# Swapping side chains on a minibinder for an Actinomycetospora FHA protein

The target is an FHA domain-containing protein from Actinomycetospora, possibly just one domain of it.

Target sequence: MTGWTAHVRADRDHYELVCARDDGSAPVPDFPRDPREFTVELTGEQVAIGRRPVADEATAPARTGTDPASGAPGIDLTGPPRDPGVSHRHAVLLAVGDDRWVVLDTGSTNGTTVNYGAEPLAPDTPVPLSPGDTIHVGAWTTITIRRRDDAAR

Starting binder: NRLERLEKKAKELAKLMRKIDRKVEELEEEGEDEEAFQATLRIFKKLLQEFVEVYMAWMEEKAKAAQ

Predicted structure:
């Protein structure tokens, strides 16, 4: 079996970079006390990265966000734990051809970086991904892209 | 020439994609017309896919021209 996966985790190294860059214009969220990680199989043509557009004061799914399973991004960063540095439509992973994926920042508020790079991706500029690449969004979220390599090689 | 055509098409798609994305954002914030929101989001997703495919083809053509 072949395919691609995305492993999502709370990333202390990313968080420390965010804290080091903080200019005080907005509060930096706390690193989550109960971090979760999960893996998503990348299937179909587009896998959205983001969170549901639910205001913090209305933590249950609202009229526009219904329940988290309905209309949710394929990589749903709503939480718990919630990374409030993630935009509801933050970025998209797109399949190009048979075995290539790219990431594109779709207009996030706080930007997207790759492989702990210092410079955010330019909006609307697709970036090809290799297995092992990391995508950093929000205050502490890191997504690692891998081929779900077949153990039967 | 193919390189120029791909670049032009990518730029046109990016402009349209940004326009549609703004409409998606407006409809989502209003929250009053779910059908219009979903239809507009589908258009955005189609434009996004086409843009990325054209952009990647343009990058490949650029790489070939540099040989």
């Amino acid at each position: 079996m072949t395919g691609w996966t995305a492993h999502v985790r709370a990333d202390r190294d990313h968080y420390e970079l965010v804290c080091a860059r903080d200019d005080g214009s907005a509060p930096v969220p706390d690193f989550p006390r109960d971090p979760r990680e999960f893996t998503v199989e990348l299937t179909g043509e587009q896998v959205a990265i983001g969170r549901r557009p639910v205001a913090d004061e209305a933590t249950a799914p609202a009229r526009t966000g219904t329940d988290p399973a309905s209309g949710a991004p394929g990589i749903d960063l709503t939480g718990p734990p919630r990374d409030p540095g993630v935009s509801h439509r933050h970025a998209v992973l797109l399949a190009v051809g048979d075995d290539r994926w790219v990431v594109l920042d779709t207009g996030s508020t706080n930007g997207t970086t790759v492989n702990y790079g210092a410079e955010p991706l330019a909006p609307d500029t697709p970036v090809p991904l290799s297995p092992g690449d990391t995508i950093h969004v929000g205050a502490w979220t890191t997504i690692t892209i891998r081929r779900r390599d077949d153990a039967a090689r | 020439n193919r390189l120029e055509r791909l670049e032009k098409k990518a730029k046109e798609l990016a402009k349209l994609m940004r326009k549609i994305d703004r409409k998606v954002e407006e409809l989502e914030e209003e929250g009053e017309d779910e059908e219009a929101f979903q239809a507009t989001l589908r258009i955005f997703k189609k434009l996004l896919q086409e843009f990325v495919e054209v952009y990647m083809a343009w990058m490949e053509e650029k790489a070939k021209a540099a040989q």

Nothing here is measured in a lab: all structures and effects on binding are a model's predictions.

## Step 1: E28Y and F51L

What happens when the binder gains one ring and loses another? Its Glu28, on helix 1, hydrogen-bonds to the target's His88. Its Phe51, on helix 2, rests against the target's Leu104, Asp124 and Pro126.

Prediction: The pair is strongly deleterious, and the model cannot place the binder reliably. Leucine may underfill the space left by the ring, or tyrosine may suit the polar loop poorly.

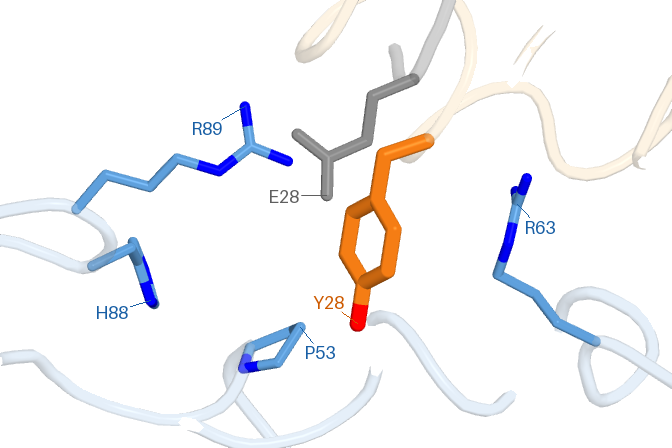
E28Y near the target's His88 and Arg89, with the old side chain gray, the new one orange and target residues blue. The close-ups each come from a single predicted structure, whose polar contacts are dashed; the text goes by what most predictions agree on, which may be fewer bonds.

## Step 2: D21K

How does a charge reversal on helix 1 fare? The binder's Asp21 forms a salt bridge with the target's Arg89.

Prediction: This swap is beneficial, and the variant becomes the current lead. Lys21 lies against the target's Thr106 and hydrogen-bonds to its backbone, probably thanks to lysine's longer reach. The target's Arg89 keeps an acidic partner, now the binder's Glu28 instead of Glu25. The binder's Leu48, however, loosens its hold on the target's Val92 and Leu94.

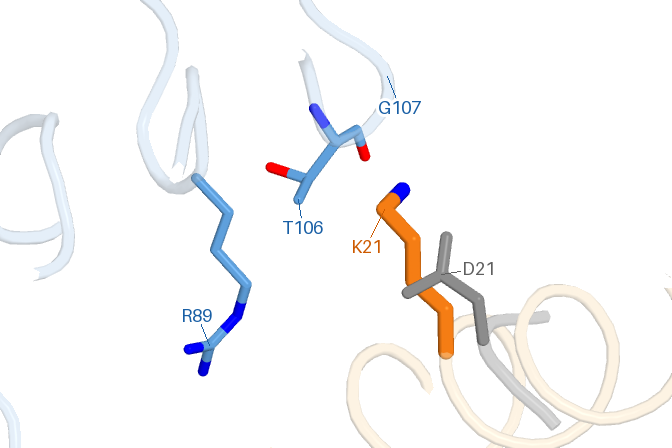
D21K with the target's Arg89, Thr106 and Gly107.

## Step 3: A14Y and L48M

Is there room for longer side chains on both helices? The binder's Ala14 sits against the target's Asp124, while its Leu48 only grazes a patch that includes the target's Val92, Leu94 and Leu104.

Prediction: Together the swaps are beneficial, and both carry forward. Tyr14 stays against Asp124, and Met48 settles onto Val92 and Leu104. The binder's Lys21 gains a salt bridge to Asp124 but no longer presses on the target's Thr106. Flexible methionine may follow the hydrophobic strands more closely, though either swap could account for the gain.

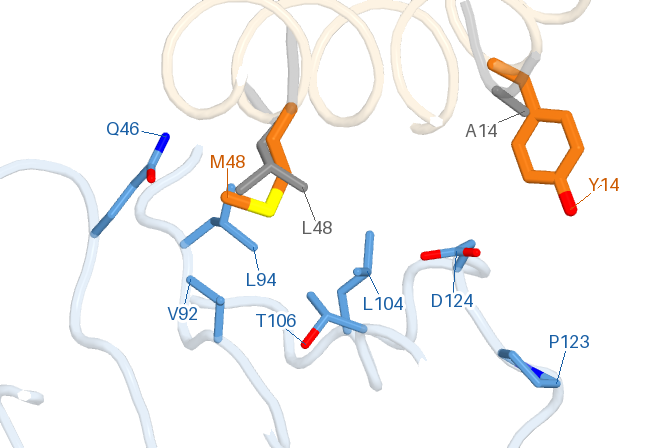
L48M and A14Y with the target's Val92, Leu94, Leu104 and Asp124.

## Step 4: R18Y and K21Y

Can tyrosines stand in for positive charges? The binder's Arg18 and Lys21 both form salt bridges with the target's Asp124, and Lys21 also bonds to the backbone of the target's Thr106.

Prediction: The effect is severely deleterious, with no dependable pose. Neutral rings cannot pair charges with Asp124, and their bulk may crowd this loop.

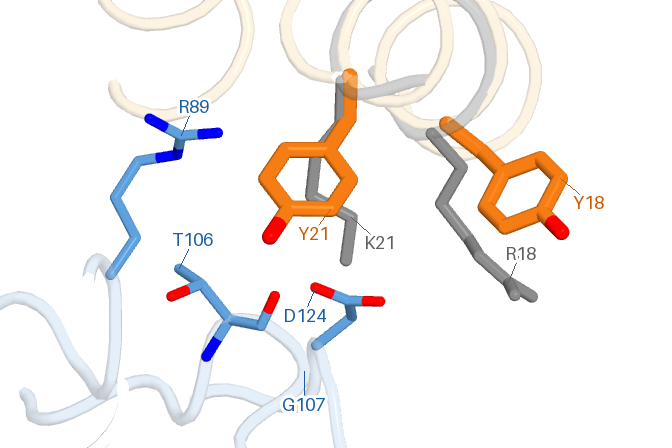
K21Y and R18Y overlaid on the lead's pose, near the target's Thr106 and Asp124.

## Step 5: Y14D and M56F

What about an acid on helix 1 and a ring on helix 2? The binder's Tyr14 leans on the target's Asp124, and its Met56 nestles among the target's Val96, Val102 and Pro128.

Prediction: These swaps are strongly deleterious, leaving the binder's position uncertain. Asp14 could repel Asp124, and rigid phenylalanine may not fit where methionine bends.

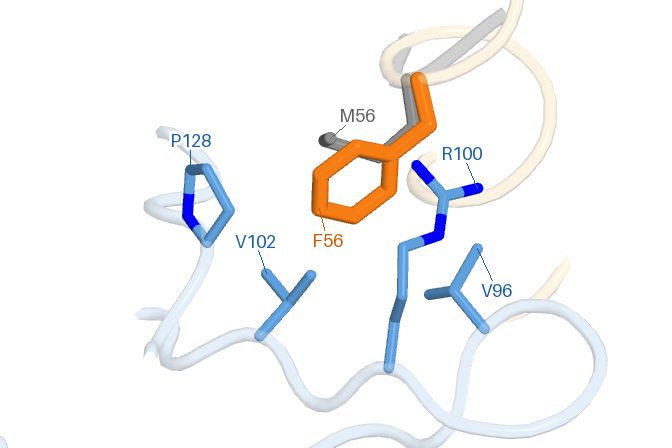
M56F overlaid on the lead's pose, among the target's Val96, Arg100, Val102 and Pro128.

## Step 6: Q49E and F51Y

How does helix 2 respond to more polar side chains of similar shape? The binder's Gln49 touches the target's Glu45 and hydrogen-bonds to its Gln46 and Ala95 backbone. The binder's Phe51 covers the target's Leu104 and Pro126.

Prediction: The combination is heavily deleterious, and no trustworthy complex emerges. Glutamate gives up the amide's ability to donate hydrogen bonds and brings negative charge near Glu45. Tyrosine might also bury a hydroxyl on a nonpolar surface.

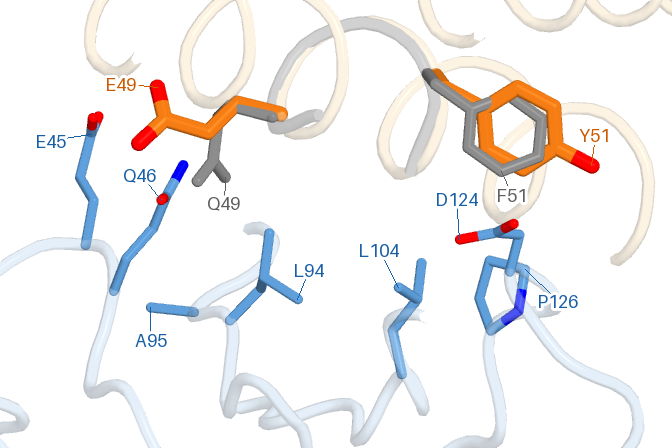
Q49E and F51Y overlaid on the lead's pose, with the target's Glu45, Gln46, Ala95, Leu104 and Pro126.

## Step 7: E53D

Does it matter if an acid on helix 2 gets shorter? The binder's Glu53 just brushes the target's Val96.

Prediction: This swap alone is strongly deleterious, and the model finds no convincing pose. So faint a contact does not explain that. Aspartate's lower helix propensity is one possible cause.

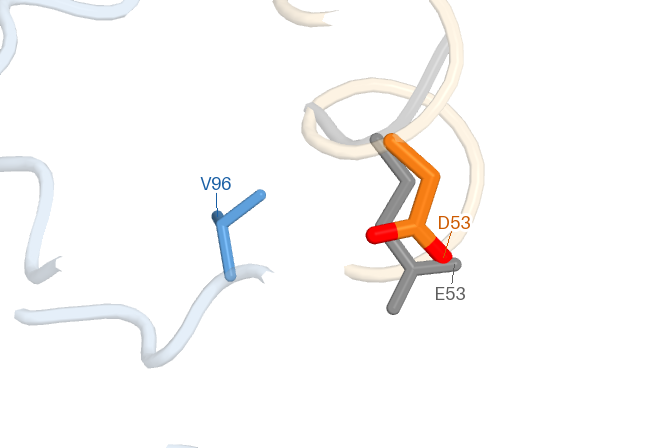
E53D overlaid on the lead's pose, beside the target's Val96.

## Step 8: Q49H

Can histidine do glutamine's job? The binder's Gln49 lies against the target's Glu45, with hydrogen bonds to its Gln46 and Ala95 backbone.

Prediction: Histidine is deleterious here. It retains the Glu45 contact and the Ala95 bond and adds packing against the target's Leu94, but the bond to Gln46 disappears. The flexible amide seems better able to satisfy both partners.

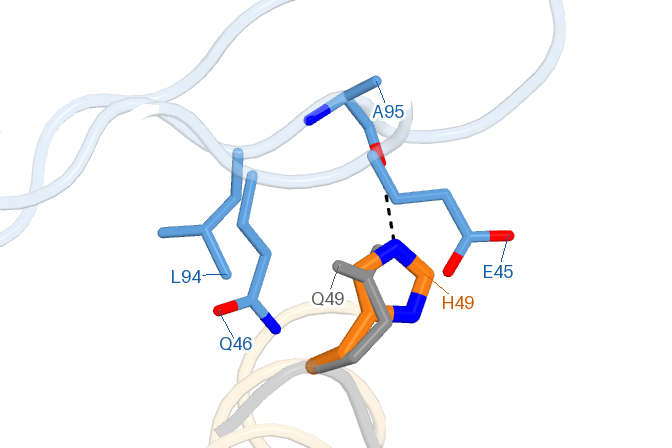
Q49H with the target's Glu45, Gln46, Leu94 and Ala95.

## Step 9: E25K and K45I

What follows from adding a lysine to helix 1 and removing one from helix 2? The binder's Glu25 skims the target's Arg89, and its Lys45 makes a backbone hydrogen bond with the target's Gln46.

Prediction: The result is strongly deleterious. Lys25 finds no lasting partner, and Ile45 trades the hydrogen bond for packing against the target's Gln46 and Pro68. The binder's Gln49 also slips off the target's Glu45. The lost bond, or positive charge near Arg89, may be responsible.

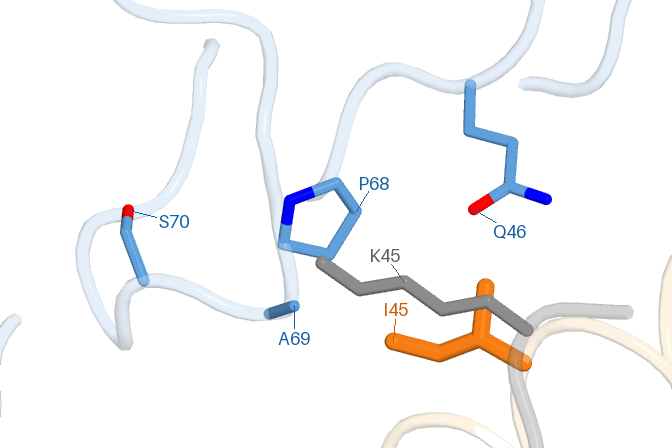
K45I with the target's Gln46, Pro68, Ala69 and Ser70.

## Step 10: M17K and V52W

How do a new charge and a large ring affect the packing? The binder's Met17 rests on the target's Asp124, and its Val52 sits among the target's Leu94, Val102 and Pro126.

Prediction: The pair is severely deleterious, with no settled binding pose. Tryptophan is plausibly too big for valine's space, although Lys17 cannot be ruled out.

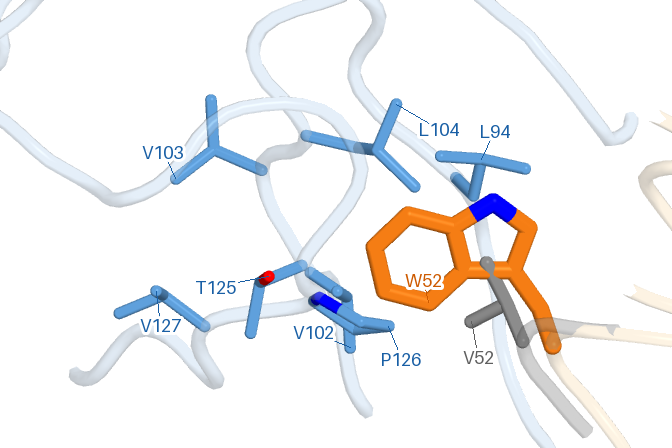
V52W overlaid on the lead's pose, among the target's Leu94, Val102, Leu104 and Pro126.

## Step 11: R18K

Are arginine and lysine interchangeable here? The binder's Arg18 lies along the target's Asp124 and forms a salt bridge with it.

Prediction: The swap is about neutral, so the current lead stays. Lys18 makes no persistent contact with the target, which suggests that this salt bridge contributes little.

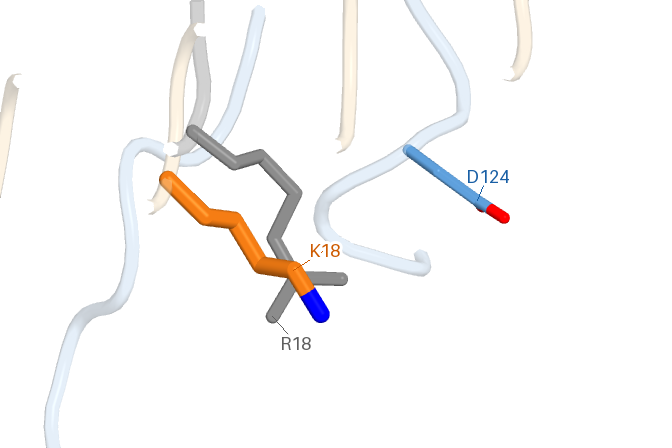
R18K near the target's Asp124.

## Step 12: F51L and E60D

What comes of trimming two side chains on helix 2? The binder's Phe51 spans the target's Leu104 and Pro126, and its Glu60 pairs with the target's Arg100.

Prediction: Trimming both is strongly deleterious. Leu51 keeps Leu104 but loses Pro126, and Asp60 has no stable partner. On helix 1, the binder's Met17 contact and its Arg18 and Lys21 salt bridges with the target's Asp124 vanish, while its Tyr14 bonds to the target's backbone at Asp105 and Pro123. The binder may be sitting differently without the ring.

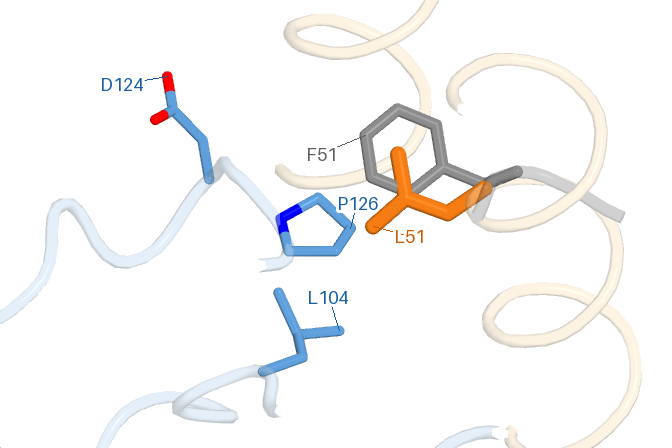
F51L with the target's Leu104, Asp124 and Pro126.

## Step 13: E28D and E60D

What if the acids at opposite ends of the interface both shrink? The binder's Glu28 and Glu60 form salt bridges with the target's Arg89 and Arg100, respectively.

Prediction: This pairing is beneficial and becomes the current lead. Both salt bridges survive, so the contacts do not explain the gain, though shorter side chains may lose less freedom on binding. Asp60 being acceptable here casts suspicion on F51L in step 12, and perhaps in step 1.

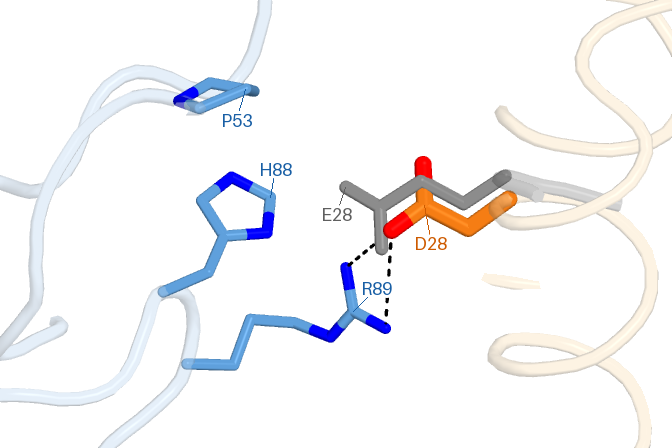
E28D with the target's Pro53, His88 and Arg89.

## Step 14: Q49H

How does histidine fare in the updated lead? The binder's Gln49 still touches the target's Glu45 and bonds to its Gln46 and Ala95 backbone.

Prediction: Once again the swap is deleterious. His49 gains the target's Leu94 and loses Gln46, reinforcing the idea that extra packing does not repay that hydrogen bond.

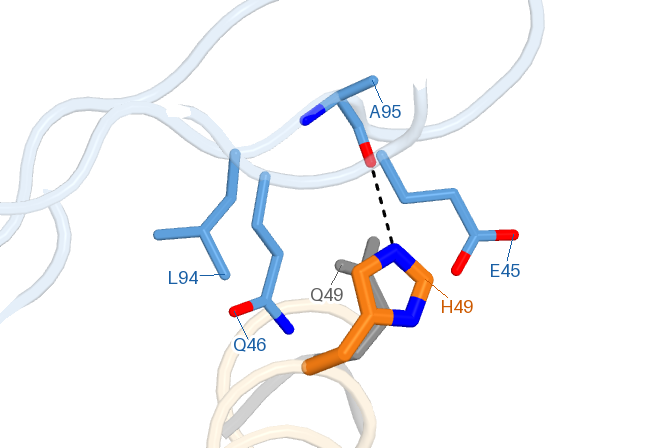
Q49H with the target's Glu45, Gln46, Leu94 and Ala95.

## Step 15: K15R

What does arginine do at this spot on helix 1? The binder's Lys15 has no regular contact with the target.

Prediction: The change is essentially neutral and is not kept. Arg15 does not engage the target either, and the charge is unchanged.

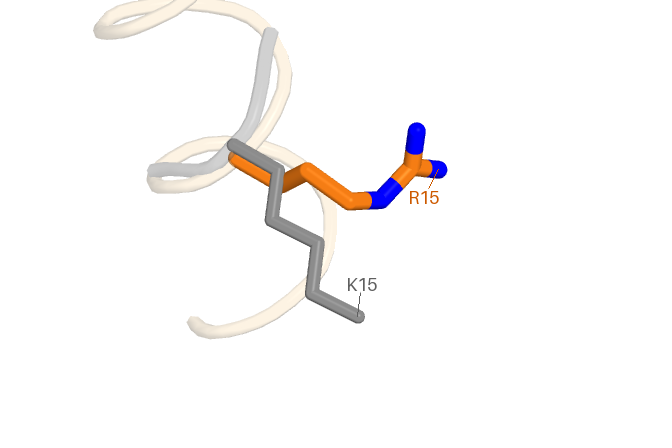
K15R, with no target residue close enough to draw.

## Step 16: R18M

Does position 18 need a charge? The binder's Arg18 offers the target's Asp124 both packing and a salt bridge.

Prediction: Methionine is roughly neutral, and the lead keeps arginine. Met18 still touches Asp124, and the binder's Lys21 now packs there too, while its Met17 leaves Asp124 and its Phe51 leaves the target's Leu104. As in step 11, this salt bridge looks dispensable.

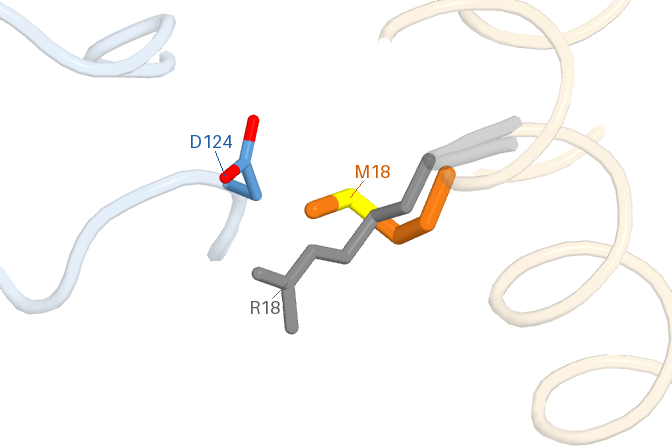
R18M beside the target's Asp124.

## The final design

The best design comes from step 13 and carries A14Y, D21K, E28D, L48M and E60D. It is predicted to bind far better than the starting binder, with a confidently modelled interface.

Final binder: NRLERLEKKAKELYKLMRKIKRKVEELDEEGEDEEAFQATLRIFKKLMQEFVEVYMAWMDEKAKAAQ

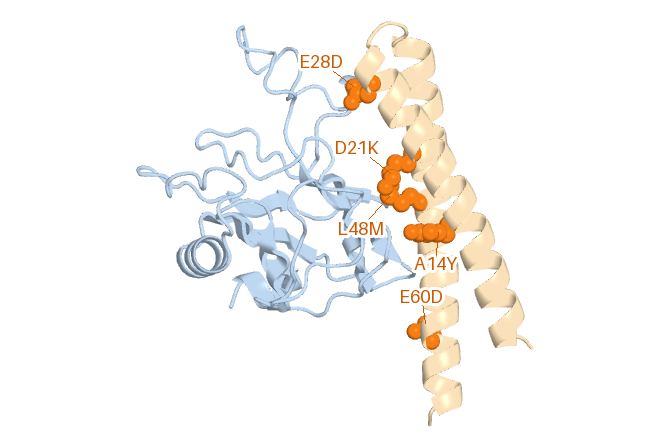
The final complex, with the target pale blue, the binder pale orange and the changed side chains as orange spheres.

## What this target wants

The predictions favor a hydrophobic face on helix 2. The binder's Met48, Phe51, Val52, Tyr55 and Met56 cover the target's strand residues Val92, Leu94, Val96, Val102 and Leu104, plus its Pro126 and Pro128. Beside them, the binder's Gln49 amide reaches the target's Gln46 and Ala95 backbone, and its Lys45 adds a backbone bond to Gln46.

On helix 1, they favor lysine at 21, which reaches the target's Thr106 backbone and Asp124, with the binder's Tyr14 and Met17 packed against that same aspartate. Position 18 accepts arginine, lysine or methionine. Short acids at binder positions 28 and 60, tested together, suit the target's Arg89 and Arg100.

The clearest binder swaps to avoid are E53D and Q49H, each predicted to be deleterious alone. The models also disfavor rings at 18 and 21, bulkier residues at 52 or 56, acids at 14 or 49, E25K with K45I, and replacing Phe51, but those warnings come from paired swaps and are less certain for any single position.